# A minibinder for the Agarivorans DUF3630 family protein

The target is a DUF3630 family protein from Agarivorans.

Target sequence: MQQLANGIEVLSEHAVVTIAKQFSESQFLANAQQFVKQQQWQHAFVEQGADWQVLGFYIEQQLWWFRYDALSQGAWFECANSEHFLTSSAPLLVALNHANFD

Starting binder: MSEREELKEIISKETKAFLKTQFSMWLALRELEENGGGVSAAEIREKRKIFRKRNKEMYQNIAEKEEQLQ

All structures here are models, and every effect on binding is computed from them rather than measured.

## The target's strands and the L71–S72 loop

The first mutant carries Q22R in the binder's helix 1, and computed binding goes up sharply. The glutamine only rests against target S72. Arginine keeps that contact, reaches G74, and hydrogen-bonds to T18 and the backbones of I19 and A75. Its length and multiple donors probably let it tie these target segments together. Elsewhere, binder F18 and Y59 gain contact with target L4, while binder S12 leaves N6. This mutant becomes the running best.

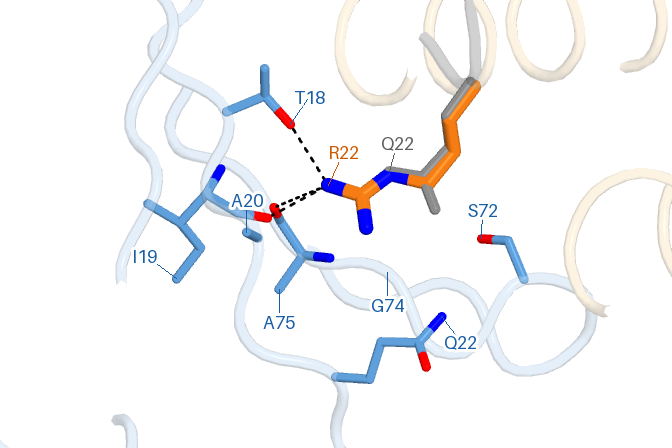
Q22R near target T18, I19, S72, G74 and A75, with the old side chain gray, the new one orange and target residues blue. The close-ups each come from a single predicted structure, whose polar contacts are dashed; only those that persist from model to model count as bonds in the text.

R48Y, in helix 2, is strongly disfavored by the calculation. R48 forms a salt bridge with target D51 and leans on L71. The model cannot place the mutant reliably, so its contacts are unknown, but losing the charge that pairs with D51 is a likely cause.

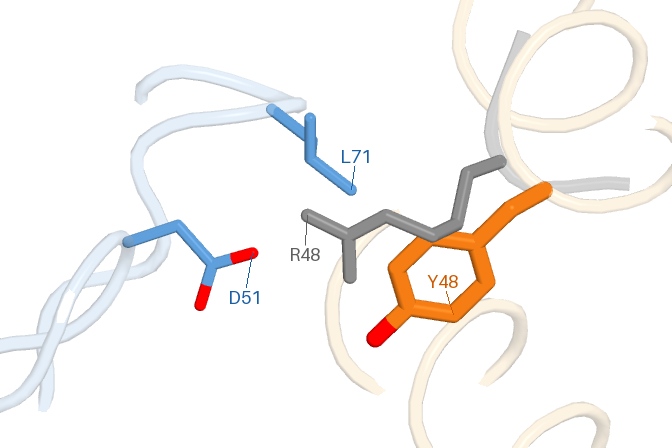
R48Y laid onto the earlier design's pose, beside target D51 and L71.

Combining R22W in helix 1 with F51I in helix 2 is predicted to diminish binding greatly, and the binder's position becomes uncertain. Tryptophan cannot reproduce arginine's fan of hydrogen bonds, and isoleucine offers less surface than the ring that covers target L71 and S72. Either swap could be responsible.

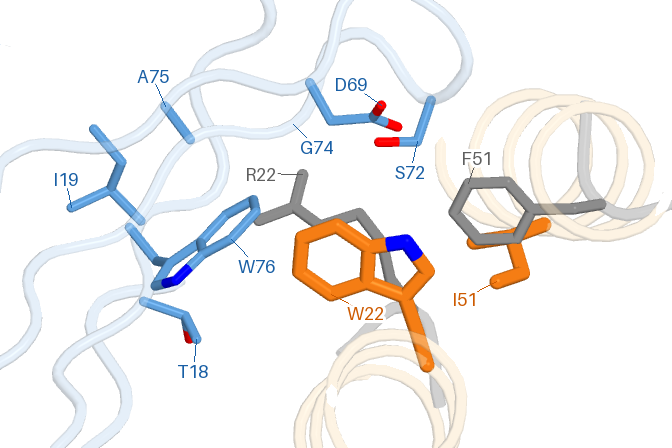
R22W and F51I with target T18, I19, D69, S72, G74, A75 and W76.

With K16S and F23Y, both in helix 1, the binder is more likely to bind, by the model. Serine hydrogen-bonds to target E9, which the lysine merely touches. Tyrosine keeps the phenylalanine's neighbors, target L11, H14, V16 and W76, a largely nonpolar patch suited to a ring. The new hydrogen bond may explain the gain, but neither swap is tested alone. Both join R22 in the running best.

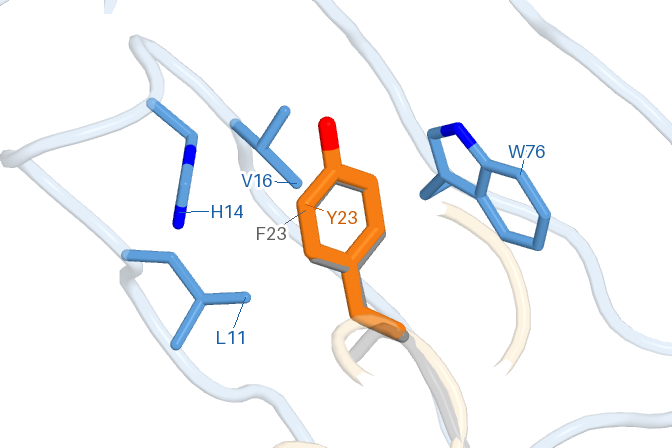
F23Y among target L11, H14, V16 and W76.

## Around target R67, D69 and S72

R30Y, in helix 1, sends computed binding far down. R30 sits near target R67, so removing a like charge might seem helpful, yet the mutant has no dependable placement. The known contacts do not explain this.

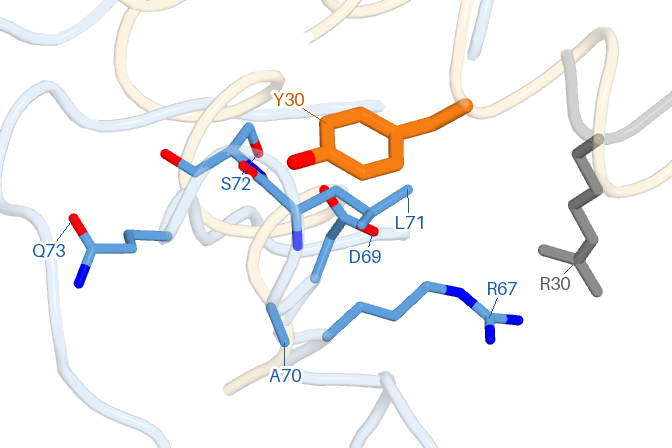
R30Y laid onto the earlier design's pose, near target R67, D69 and L71.

The calculation strongly disfavors N55H, in helix 2. Histidine retains the asparagine's contact with target S72 and adds hydrogen bonds to that residue's backbone and to target Q22. Binder I11, T15 and E66 also pick up target Q3. These additions leave the loss unexplained, and show that extra contacts need not improve a prediction.

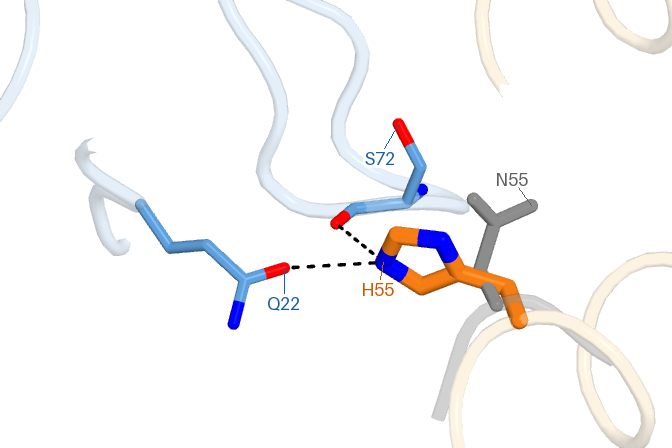
N55H beside target Q22 and S72.

W26R, in helix 1, is predicted to diminish binding substantially. The tryptophan lies against target D69 and W76. Arginine forms a salt bridge with D69 but gives up W76, and binder R22 loses its hydrogen bond to the A75 backbone. The charge pair apparently cannot replace a broad ring that may also steady R22.

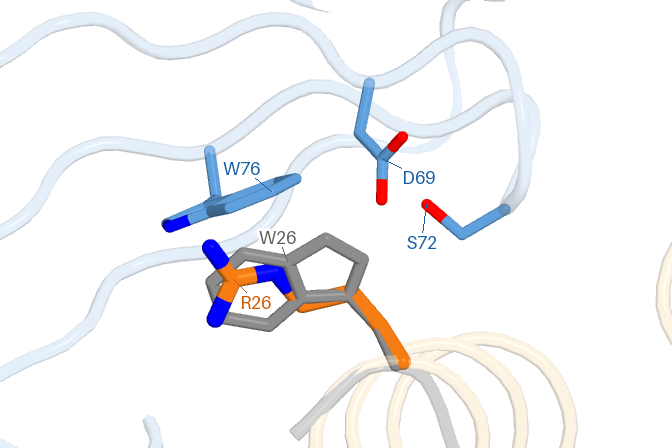
W26R with target D69, S72 and W76.

When W26R and N55H come together, the mutant is much less likely to bind, by the model. The original contacts with target D69, W76 and S72 give way to an unresolved arrangement. Each swap is disfavored alone, and neither rescues the other.

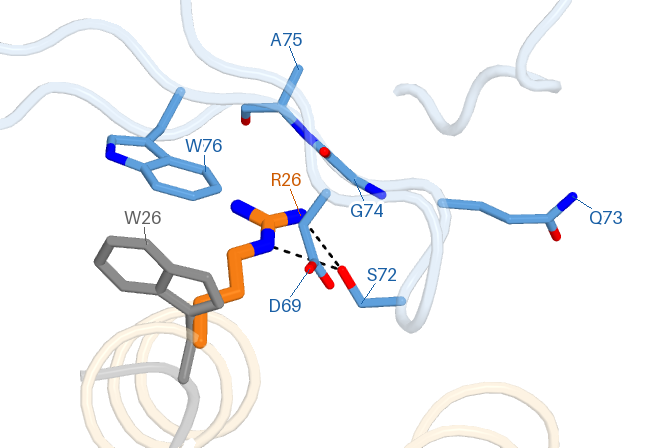
W26R near target D69, S72 and W76.

Pairing W26H with E67F in helix 2 lowers computed binding steeply. Histidine keeps target W76 but loses D69, and binder R22 again lets go of the A75 backbone. E67 only grazes target Q2, and F67 finds no lasting partner. The echo of W26R points toward the smaller ring at 26, though the swaps are not separated.

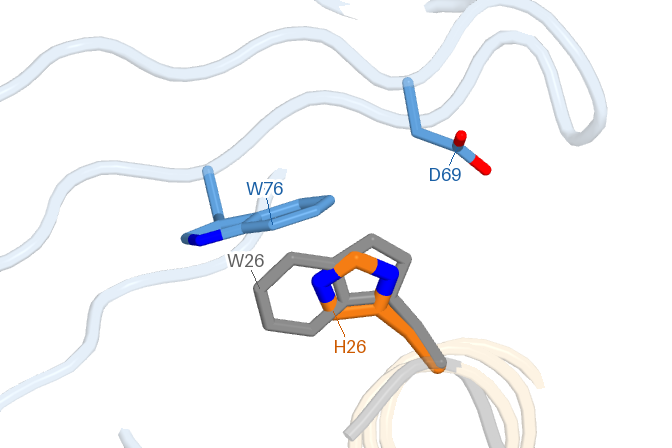
W26H beside target D69 and W76.

## The target's N-terminus and the E9 strand

Y59S, in helix 2, leaves computed binding about level. The tyrosine contacts target L4 and Q22 and hydrogen-bonds to the L4 backbone, whereas serine just brushes Q22. Those interactions appear dispensable, and the running best is unchanged.

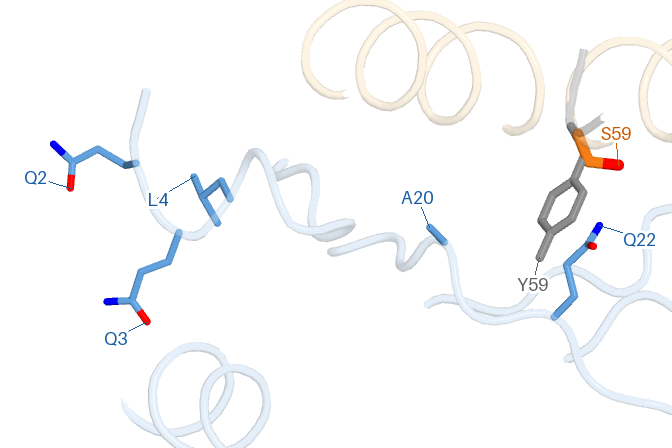
Y59S near target Q2, Q3, L4, A20 and Q22.

K20N with Y23K, both in helix 1, is heavily disfavored by the calculation, which settles on no clear binding position. Asparagine removes the charge that pairs with target E9, while lysine puts a charge where a ring meets L11, H14, V16 and W76. Both are plausible costs.

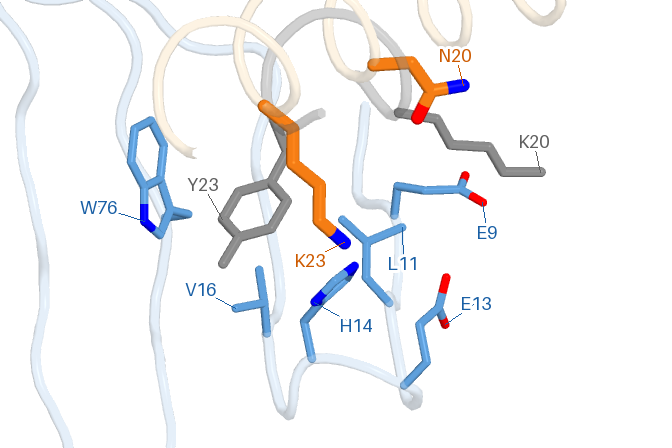
Y23K and K20N laid onto the earlier design's pose, near target E9, L11, H14, V16 and W76.

E67S makes little difference to predicted binding and is not kept. Glutamate and serine both skim target Q2, as expected of a helix 2 position at the fringe of the interface.

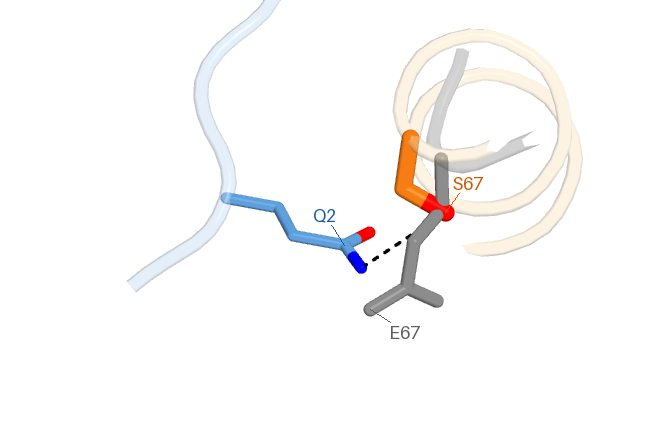
E67S beside target Q2.

The calculation is roughly indifferent to R52K with Y59F, both in helix 2. Lysine keeps the arginine's charge and its contact with target L71. Phenylalanine loses the hydrogen bond to the L4 backbone but touches Q2, Q3, L4 and Q22, again suggesting that this bond is optional. Neither swap is carried forward.

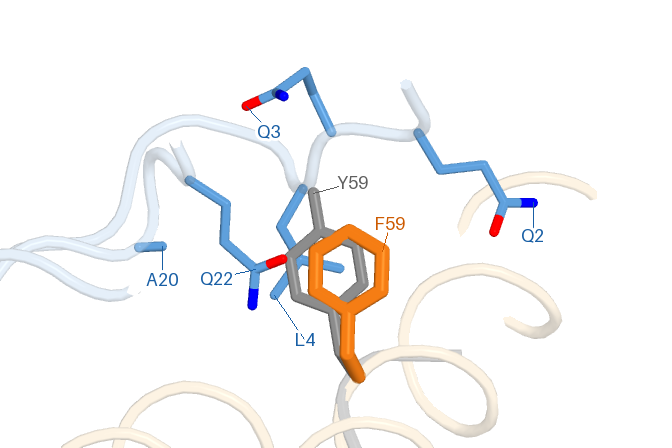
Y59F with target Q2, Q3, L4, A20 and Q22.

## Target E9, D51 and L71, and the end of the binder's helix 2

With K20R in helix 1 and F51R in helix 2, computed binding falls a long way and the placement becomes unreliable. R20 could in principle still pair with target E9, whereas R51 replaces a nonpolar ring against L71 and S72 with a charge. That makes F51R the likelier cause, though it is not isolated.

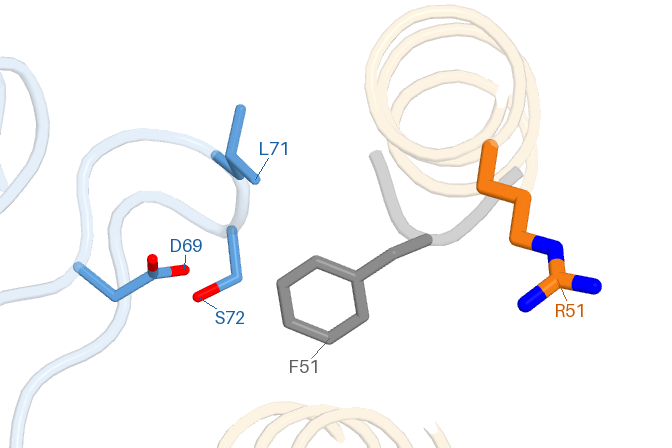
F51R laid onto the earlier design's pose, near target D69, L71 and S72.

E64F, late in helix 2, makes the binder far less likely to bind, by the model. E64 has no persistent target contact, and the mutant's position is unresolved, so contacts offer no explanation.

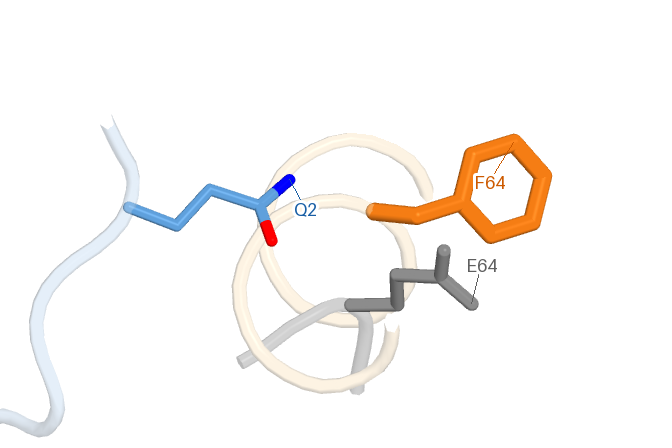
E64F laid onto the earlier design's pose, with target Q2.

R48F is predicted to diminish binding severely. Like tyrosine at this helix 2 position, phenylalanine yields no trustworthy complex. Either ring could in principle meet target L71, but neither can form a salt bridge with D51, which strengthens the case for a positive charge here.

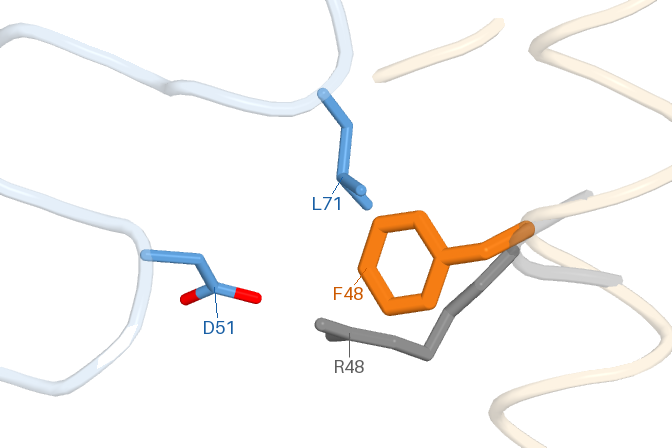
R48F laid onto the earlier design's pose, beside target D51 and L71.

## Hydrophobic contacts along both binder helices

L19Y and W26Y together, in helix 1, are strongly disfavored by the calculation, and their contacts cannot be read reliably. L19 nestles against target G7, I8, E9, T18, I19 and A20, where tyrosine may be too bulky. Y26 has a smaller ring with which to span D69 and W76. Their separate effects are unknown.

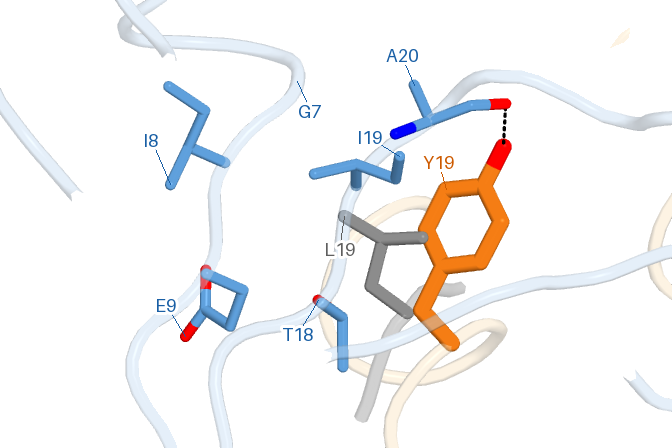
L19Y among target G7, I8, E9, T18, I19 and A20.

Computed binding holds about steady with M25A in helix 1 and Y59W in helix 2. Neither methionine nor alanine at 25 engages the target consistently. W59 trades target L4 for A20 and K21, keeps Q22, and hydrogen-bonds to the S72 backbone. Position 59 seems to accept quite different arrangements, and the running best stands.

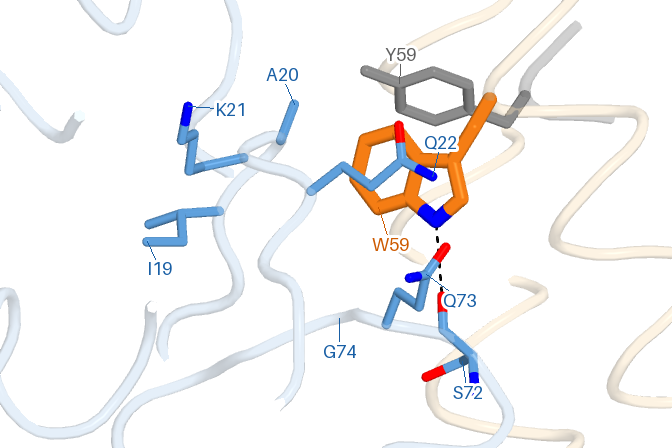
Y59W near target A20, K21, Q22 and S72.

I62V, in helix 2, brings a large drop in computed binding. Isoleucine touches target L4, and the valine mutant cannot be positioned with confidence. A side chain one carbon shorter may reach L4 poorly, although this contact alone hardly explains so large an effect.

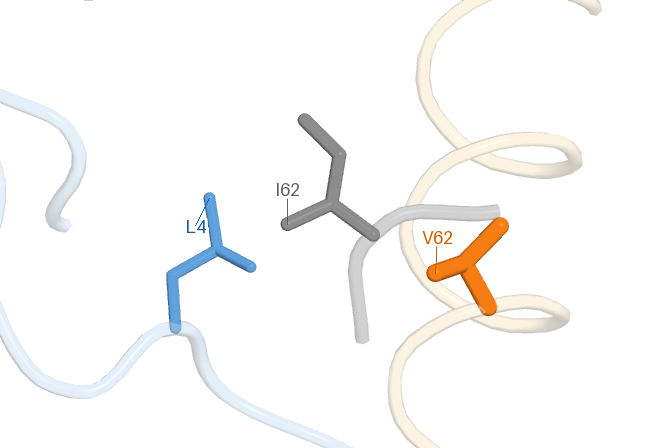
I62V laid onto the earlier design's pose, beside target L4.

## What the target wants from a binder

The best design overall carries K16S, Q22R and F23Y. It has a confidently modeled interface and is predicted to bind far better than the start.

Final binder: MSEREELKEIISKETSAFLKTRYSMWLALRELEENGGGVSAAEIREKRKIFRKRNKEMYQNIAEKEEQLQ

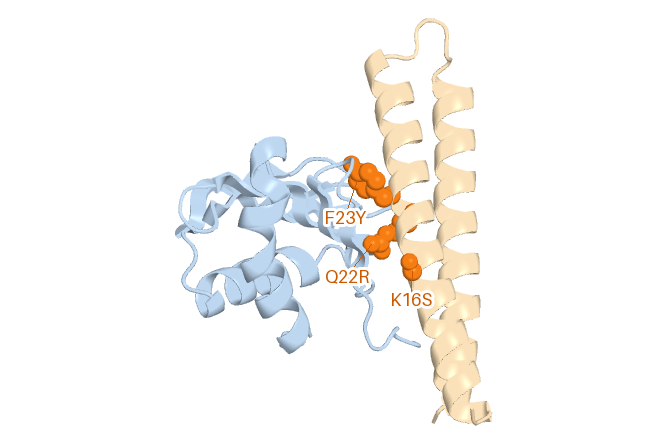
The final complex, with the target pale blue, the binder pale orange and side chains that differ from the start as orange spheres.

On binder helix 1, the predictions most clearly favor arginine at 22, hydrogen-bonding to target T18 and the I19 and A75 backbones, and tryptophan at 26, covering D69 and W76. Evidence from paired swaps also supports serine at 16 and lysine at 20 facing target E9, leucine at 19, and an aromatic ring at 23 against L11, H14, V16 and W76.

On helix 2, they favor arginine at 48 for target D51, asparagine at 55 beside S72, isoleucine at 62 against L4, and probably phenylalanine at 51 over L71 and S72. Position 59 tolerates small and aromatic residues, while A25, K52 and S67 all appear in mutants with little predicted change.

The predictions argue against rings at 48, trading W26 for a salt bridge, histidine at 55 and shortening I62. They also favor leaving binder R30 and E64 in place, since aromatic swaps at both carry large computed penalties that their contacts give no warning of.